Engineer: The target is a PKD domain-containing protein from Microbacterium, possibly a single domain of it. Its site consists of beta strands and neighboring loops, and the binder is a 94-residue miniprotein.

Target sequence: MSLLPQATIADVASFAPQPAALSSQPAGFAVAGLPVDFEIAAPQHIAAGTLFELPVTVRFTAEDVVIAPGDGSTLSVAGNARTPASHVYRSRGRFVATATVRYRAEVDLGRGWRPVAGLLDIPTAGYPIEVLEARGTLVDRACNEPPSGPGC

Starting binder: SNNTAIVELSLPGISATLIADFKEKTMTVTINIDGKVFEPEKGKVSYKRKQKGDGVAIEFTNEKEIEAIEKLMNDEEKNLFQSLLQVLRSGMIQ

In silico complex, binder last:
Amino acid sequence: MSLLPQATIADVASFAPQPAALSSQPAGFAVAGLPVDFEIAAPQHIAAGTLFELPVTVRFTAEDVVIAPGDGSTLSVAGNARTPASHVYRSRGRFVATATVRYRAEVDLGRGWRPVAGLLDIPTAGYPIEVLEARGTLVDRACNEPPSGPGC
Amino acid sequence: SNNTAIVELSLPGISATLIADFKEKTMTVTINIDGKVFEPEKGKVSYKRKQKGDGVAIEFTNEKEIEAIEKLMNDEEKNLFQSLLQVLRSGMIQ
């Protein structure tokens, strides 16, 4: 017979890690039509404290990371968020990317680890990204100085 | 000319003029970020090019030349420059 209460996500939320930081390569910029790599780290987090007036250890493990680049797309990556997630923006503009790390929680109230039902969603701060539109022109020949207009 | 080509590249906040020398396999490079001008230490950099799709991919091949240019830049300028390098490698230039 177990006398220990069942912990809920709400019971353990105060033990959760600080929000992860979302970043990109290149940082803060992308080029329309070319990939940008989003980066986020969500390592396992272990915290100790008191729950139900008992000593408790809580551990959080990332199930997955859901990235919203801000253009209406959604990306999902496995919980080892060390692998970059690649995205292609279709149009220039200013976007705010966010990510949500979805944590599975386990508690140990003195009798080993027990799962907590459900997931704890912890969003990142918004990550501004400016999507640039590139223009390139190959001029077939150098004109004598100046002018350098098309066709010389 | 038969031995040279001019590439002009523009993104918001950064522009570049590149003059390729096919014989020496070097480029003169002038980079403008919000009016601030950056140039290679010796005025030119080593490069190679290859066809990529319908365009040409351009890669600067000497990392020390790239590092010397970046050394003059703050973090935002470096990030814009990296975006420019990505465009050069992409084959978007025809």
């Amino acid at each position: 017979m177990s006398l220990l209460p069942q912990a809920t996500i709400a019971d353990v939320a105060s033990f959760a890690p600080q929000p992860a930081a979302l970043s990109s390569q290149p940082a803060g910029f992308a080029v329309a039509g070319l990939p940008v790599d989003f980066e986020i780290a969500a390592p396992q987090h272990i915290a100790a404290g008191t729950l139900f007036e008992l000593p408790v250890t809580v551990r959080f493990t990332a199930e997955d990371v859901v990235i919203a680049p801000g253009d209406g797309s959604t990306l999902s990556v496995a919980g080892n968020a060390r692998t970059p997630a690649s995205h292609v923006y279709r149009s220039r503009g200013r976007f705010v990317a966010t990510a949500t790390v979805r944590y599975r929680a386990e508690v140990d109230l003195g009798r080993g680890w027990r799962p907590v039902a459900g997931l704890l969603d912890i969003p990142t701060a918004g990550y501004p990204i400016e999507v640039l539109e590139a223009r390139g022109t190959l001029v077939d020949r150098a004109c004598n100085e100046p002018p350098s207009g098309p066709g010389c | 000319s038969n031995n040279t080509a001019i590439v002009e590249l523009s993104l918001p906040g950064i522009s570049a003029t590149l003059i390729a020398d096919f014989k020496e396999k070097t480029m003169t490079v002038t980079i403008n970020i919000d009016g601030k001008v950056f140039e290679p230490e010796k005025g030119k950099v080593s490069y190679k090019r290859k066809q990529k799709g319908d365009g040409v991919a351009i890669e600067f091949t000497n990392e020390k030349e790239i590092e010397a240019i970046e050394k003059l830049m703050n973090d935002e300028e470096k990030n814009l420059f990296q975006s420019l390098l990505q465009v050069l490698r992409s084959g978007m230039i025809q």

Analyst: Every structure and binding outcome here comes from calculation, with nothing measured. Initially, the binder's first strand pairs with the backbone of target R135, T137 and V139, while its second helix covers target F29, V31 and L34.

Engineer: What does A5W do? That first-strand alanine only grazes target L138.

Analyst: Computed binding goes down, and the mutant has no reliable placement. Tryptophan may be too bulky beside the paired strands. The starting sequence remains the working design.

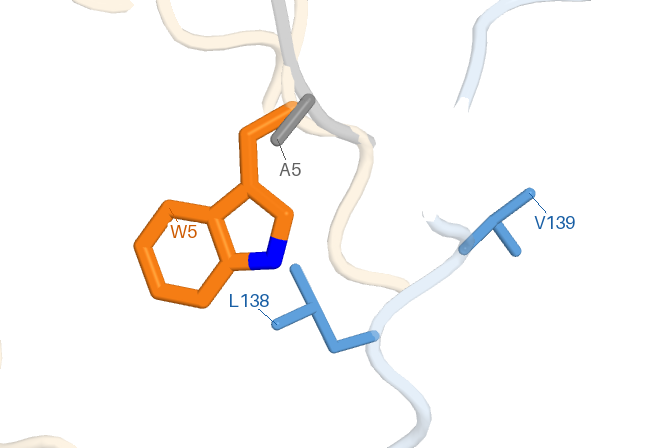
A5W near target L138 and V139, overlaid on the earlier pose, with the old side chain gray, the new one orange and target residues blue. These views use one predicted model apiece and draw its polar contacts as dashes; some don't hold up in repeat predictions, and the text doesn't count them.

Engineer: And L80F, where the helix leucine rests against target F29?

Analyst: The calculation strongly favors it, so it enters the working design. Phenylalanine reaches target L132 as well as F29, plausibly filling more of that hydrophobic surface. The pose also shifts: binder I6, E8 and S10 lose their original backbone pairings, while binder N2 and N3 bond to target D140 and V139. The gain may partly reflect that rearrangement.

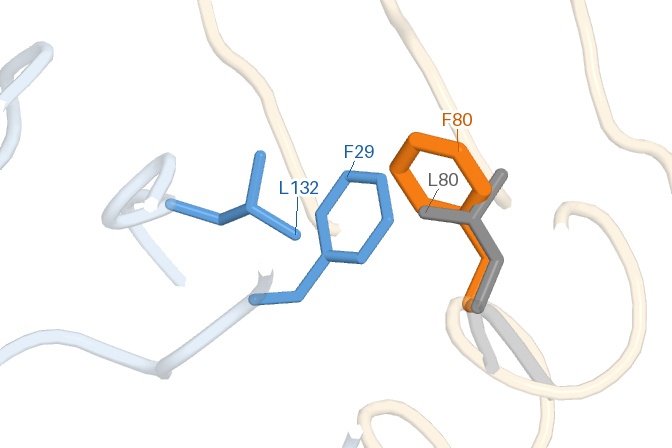
L80F beside target F29 and L132.

Engineer: How about T4F with I93T? Binder T4 pairs with target V139, and loop residue I93 lies along target G136, T137 and L138.

Analyst: Computed binding drops sharply, and neither is kept. No dependable pose emerges. Crowding the strand or removing hydrophobic cover could be responsible, but the effects can't be separated.

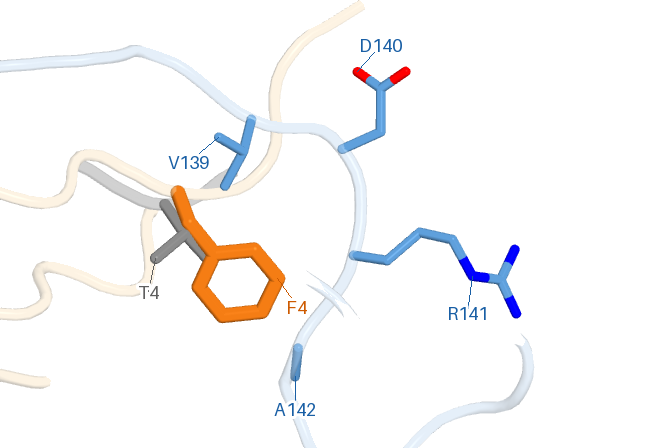
T4F with target V139, D140, R141 and A142.

Engineer: L11S replaces a first-strand leucine touching target R92, G93, R94, E130 and L132. What happens?

Analyst: Predicted binding holds level, and leucine stays. Serine hydrogen-bonds to target E130, perhaps offsetting the lost packing.

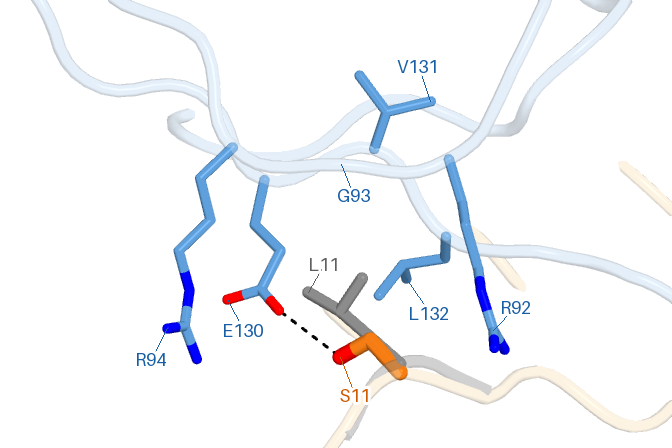
L11S among target R92, G93, R94, E130 and L132.

Engineer: Take N2L, S10E, Y47M and L88A together. Binder N2 contacts target L138 and D140, S10 pairs with target E133, and the other two have no lasting target contact.

Analyst: Computed binding goes up, and all four carry forward. Binder L2 lies against target L138, V139 and D140, while E10 only brushes target L132. Binder L11 and S83 gain contact with target F29, though L11 leaves target R92 through R94. Added hydrophobic contact may explain it, but no single replacement can take credit.

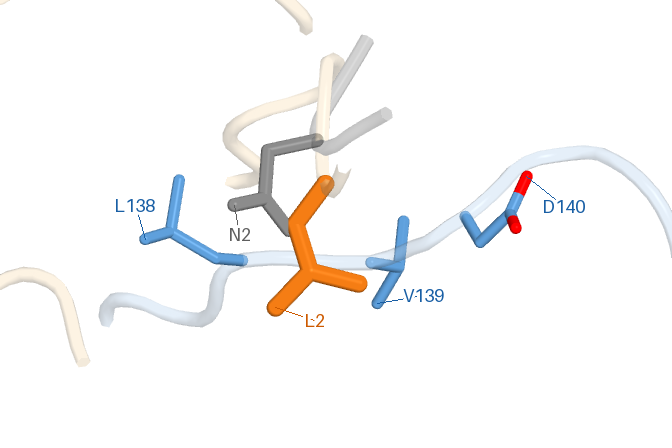
N2L beside target L138, V139 and D140.

Engineer: What of L2A, I6A, V7I and L11E? Binder L2 and I6 both touch target V139, V7 skims target R135 and G136, and L11 meets target F29, E130 and L132.

Analyst: The set is expected to hurt and is dropped. Binder A6 keeps its backbone bond but loses target V139, A2 loses target D140, and I7 stays peripheral. Binder E11 sits near target E130, so charge repulsion and thinner packing are both plausible causes.

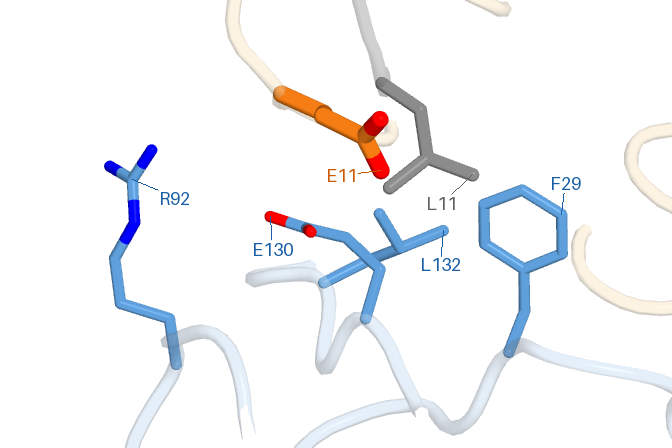
L11E with target F29, R92, E130 and L132.

Engineer: And V7Y alone, at that valine skimming target R135 and G136?

Analyst: The calculation disfavors it, so valine remains. Tyrosine adds no contact, while binder S90 loses target L34, and binder I93 and Q94 lose target L138. The large ring may displace the binder's tail.

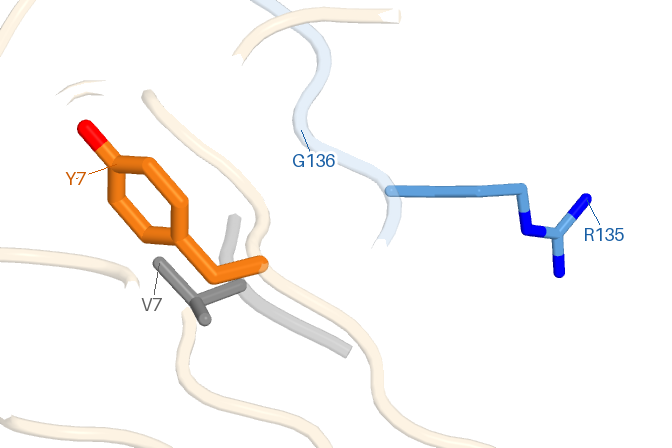
V7Y near target R135 and G136.

Engineer: Suppose the same valine changes through V7E, together with S90F, whose helix serine touches target L34?

Analyst: Computed binding falls steeply, and the pair is discarded. Without a trustworthy pose, there are no contacts to explain the loss or assign it to either replacement.

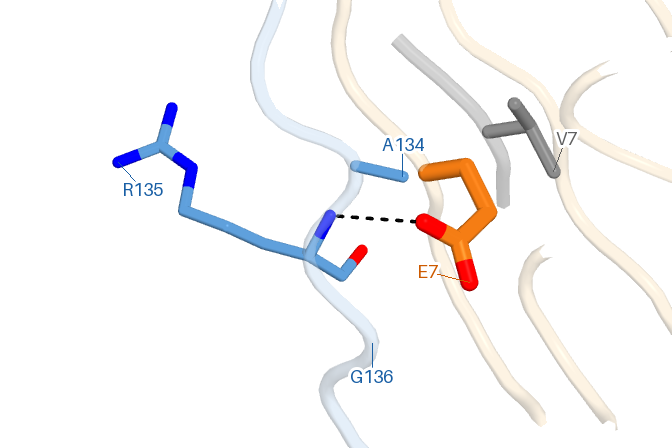
V7E near target A134, R135 and G136.

Engineer: L9W enlarges a strand residue lying against target L132 and A134. Does that matter?

Analyst: Hardly, by the calculation, and it isn't adopted. Tryptophan keeps those contacts and reaches target F29, but binder L11 loses F29, which suggests an even trade.

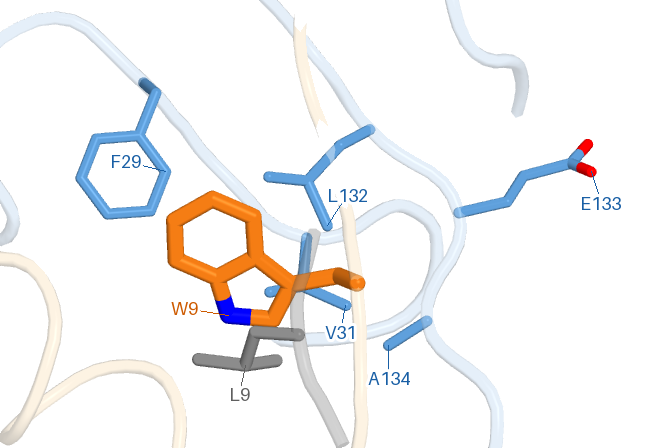
L9W among target F29, V31, L132 and A134.

Engineer: What about F80L with S83A? Both helix residues currently touch target F29.

Analyst: Computed binding rises greatly, making this the working design. Binder L80 meets target F29 and L132, and A83 lightly brushes target P26 and V31. Binder L9 gains target V31 and E10 pairs with target E133, although L11 trades target F29 and L132 for R92. Since phenylalanine was favored earlier, the preference at 80 probably depends on its surroundings. Small, helix-friendly alanine may let the surfaces settle together, though its effect isn't isolated.

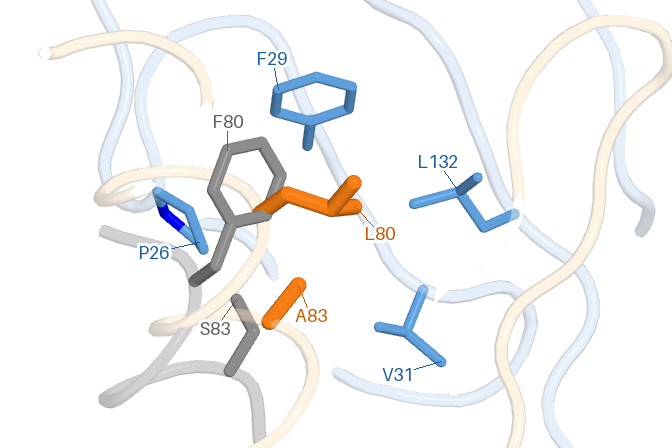
F80L and S83A with target P26, F29, V31 and L132.

Engineer: Consider T4M, P12L, N79Q and Q86G. Binder T4 and P12 bond through their backbones to target V139 and R94. The side chains of binder N79 and Q86 bond to the backbone of target A27 and P35.

Analyst: This mutant is heavily disfavored in the calculation and set aside. Binder M4 and L12 retain their backbone bonds, but both helix hydrogen bonds vanish, and G86 scarcely reaches target L34. Those losses, plus glycine's tendency to loosen helices, likely outweigh a new salt bridge from binder D21 to target R141.

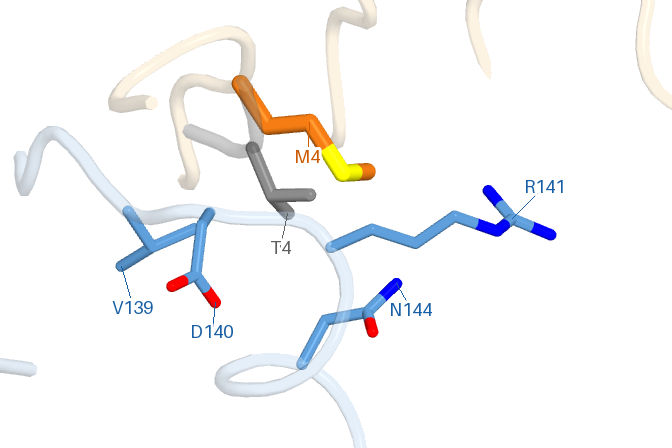
T4M beside target V139, D140, R141 and N144.

Engineer: And S1E with L9V? Binder S1 grazes target D140, and L9 contacts target V31, L132 and A134.

Analyst: Expected binding is about the same, so neither is retained. Binder E1 remains marginal. V9 loses target V31 but keeps the other two, which apparently suffices.

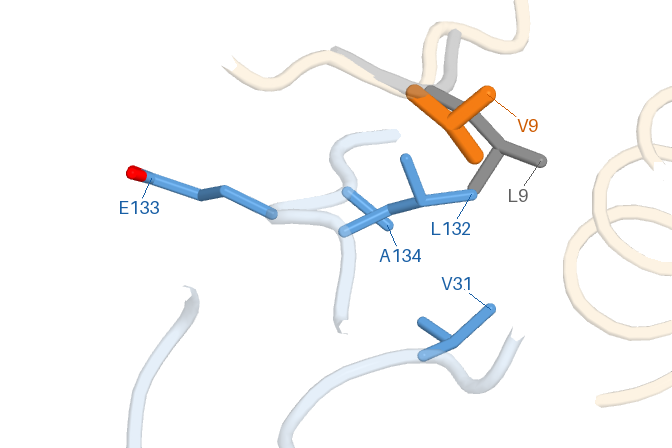
L9V among target V31, L132, E133 and A134.

Engineer: What does V7I do by itself, given valine's faint contact with target R135 and G136?

Analyst: The calculation is indifferent, and valine stays. Isoleucine makes the same faint contact, probably because it is a similar branched, strand-friendly residue.

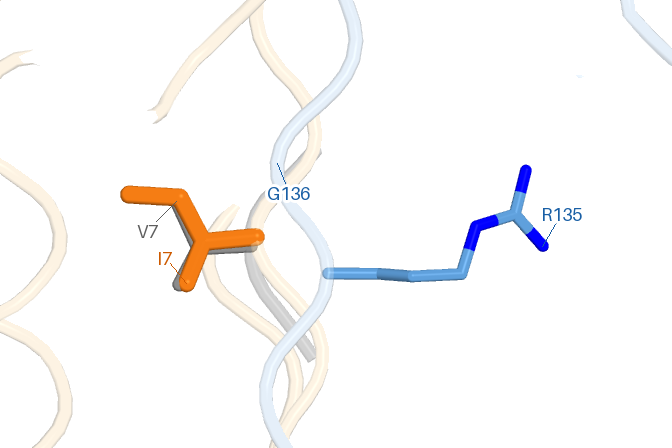
V7I near target R135 and G136.

Engineer: How do L2S and L80I fare? Binder L2 lies along target L138 through D140, and L80 spans target F29 and L132.

Analyst: Computed binding barely moves, leaving the working design as it is. Binder S2 keeps target L138 and hydrogen-bonds to D140. Binder I80 loses target L132, but L11 picks it up, so these exchanges may balance.

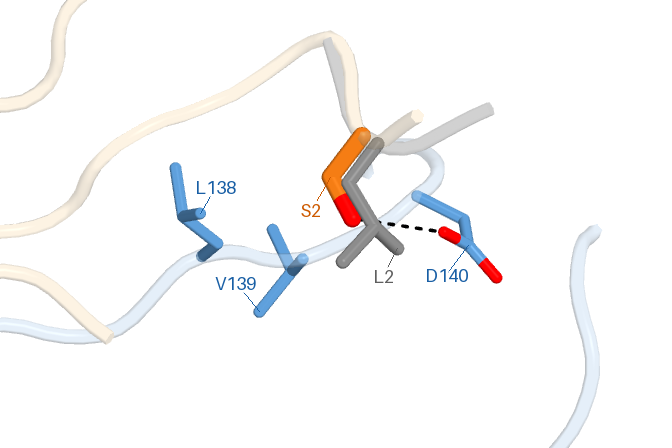
L2S beside target L138, V139 and D140.

Engineer: Take E76R, L80F, M92Y and Q94E. Binder E76 touches target F29 near E130, L80 covers target F29 and L132, M92 meets target A134, and Q94 pairs with target G136 and L138.

Analyst: Together they are expected to hurt badly, and none is kept. Binder R76 loses steady contact, F80 and E94 preserve their predecessors' contacts, and Y92 adds target L34. Elsewhere, binder L11 loses target R92 and I14 loses target L132. These changes don't clearly explain so large a drop.

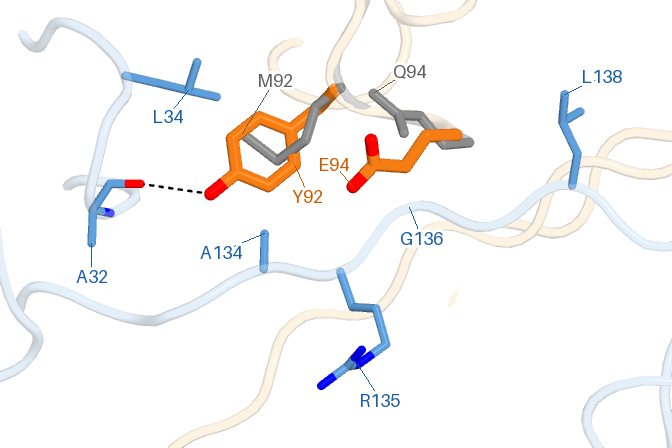
M92Y and Q94E with target L34, A134, G136 and L138.

Engineer: And E10Q? That glutamate pairs with the backbone of target E133 and forms a salt bridge with target R135.

Analyst: Predicted binding is essentially unchanged, and glutamate remains. Glutamine keeps the backbone bond without the salt bridge, suggesting the charge contributes little.

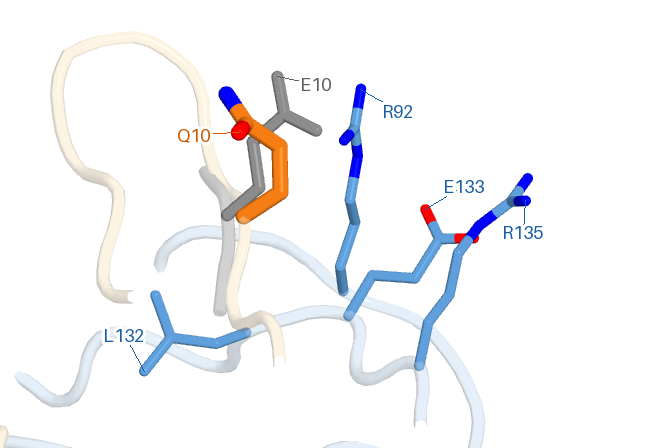
E10Q with target R92, L132, E133 and R135.

Engineer: What about E8L with E76A? Binder E8 has a backbone bond and a salt bridge to target R135, while E76 touches target F29 near the like-charged E130.

Analyst: The calculation shows no real preference, so neither is adopted. Binder L8 keeps the backbone bond, and A76 only skims target F29. Relief of repulsion and new contacts, including binder L11 with target L132, may offset the losses.

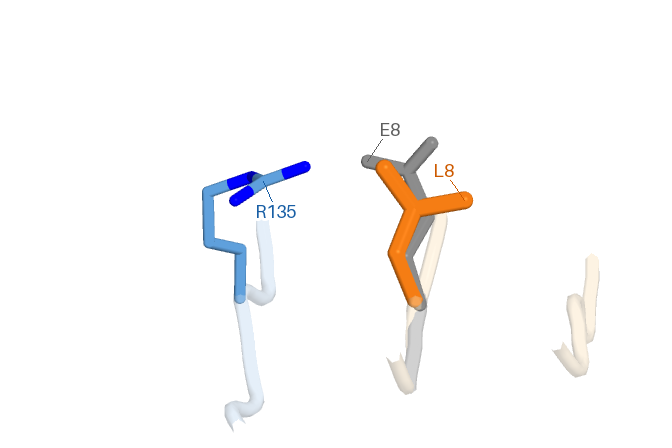
E8L beside target R135.

Engineer: Which design comes out best overall?

Analyst: The working design carrying N2L, S10E, Y47M, S83A and L88A, with leucine restored at 80. Its computed binding is far above the start's, and its interface is modelled with confidence.

Final binder: SLNTAIVELELPGISATLIADFKEKTMTVTINIDGKVFEPEKGKVSMKRKQKGDGVAIEFTNEKEIEAIEKLMNDEEKNLFQALLQVARSGMIQ

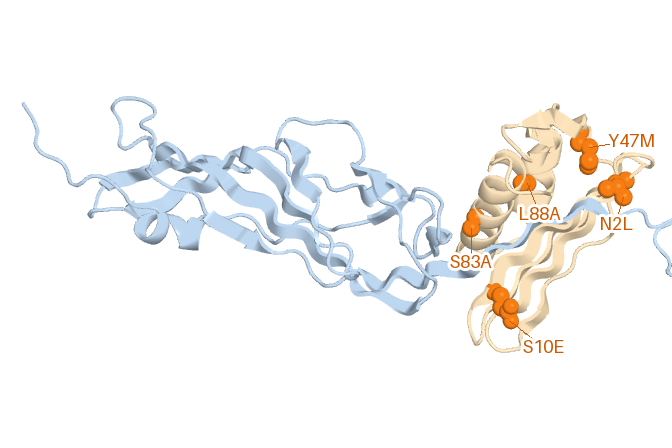
The final complex, with the target pale blue, the binder pale orange and side chains that differ from the start as orange spheres.

Engineer: So what does this target want from a binder?

Analyst: The predictions favor backbone pairing along target E133 to V139, supplied by binder positions 3, 4, 6, 8, 10 and 94. Around it they favor hydrophobic side chains: binder L9 and L80 against the patch formed by target F29, V31, L132 and A134, a small alanine at 83, and binder I6 and I93 near target L138 and V139. Binder N79 and Q86 appear worth preserving as amides that reach the target backbone. Positions 2 and 11 tolerate serine, and either salt bridge to target R135 seems individually dispensable.

The predictions disfavor large aromatics at binder positions 5 and 7. With less certainty, because those replacements come in groups, they also argue against an acid at 11 facing target E130, glycine at 86, and a polar residue at 93.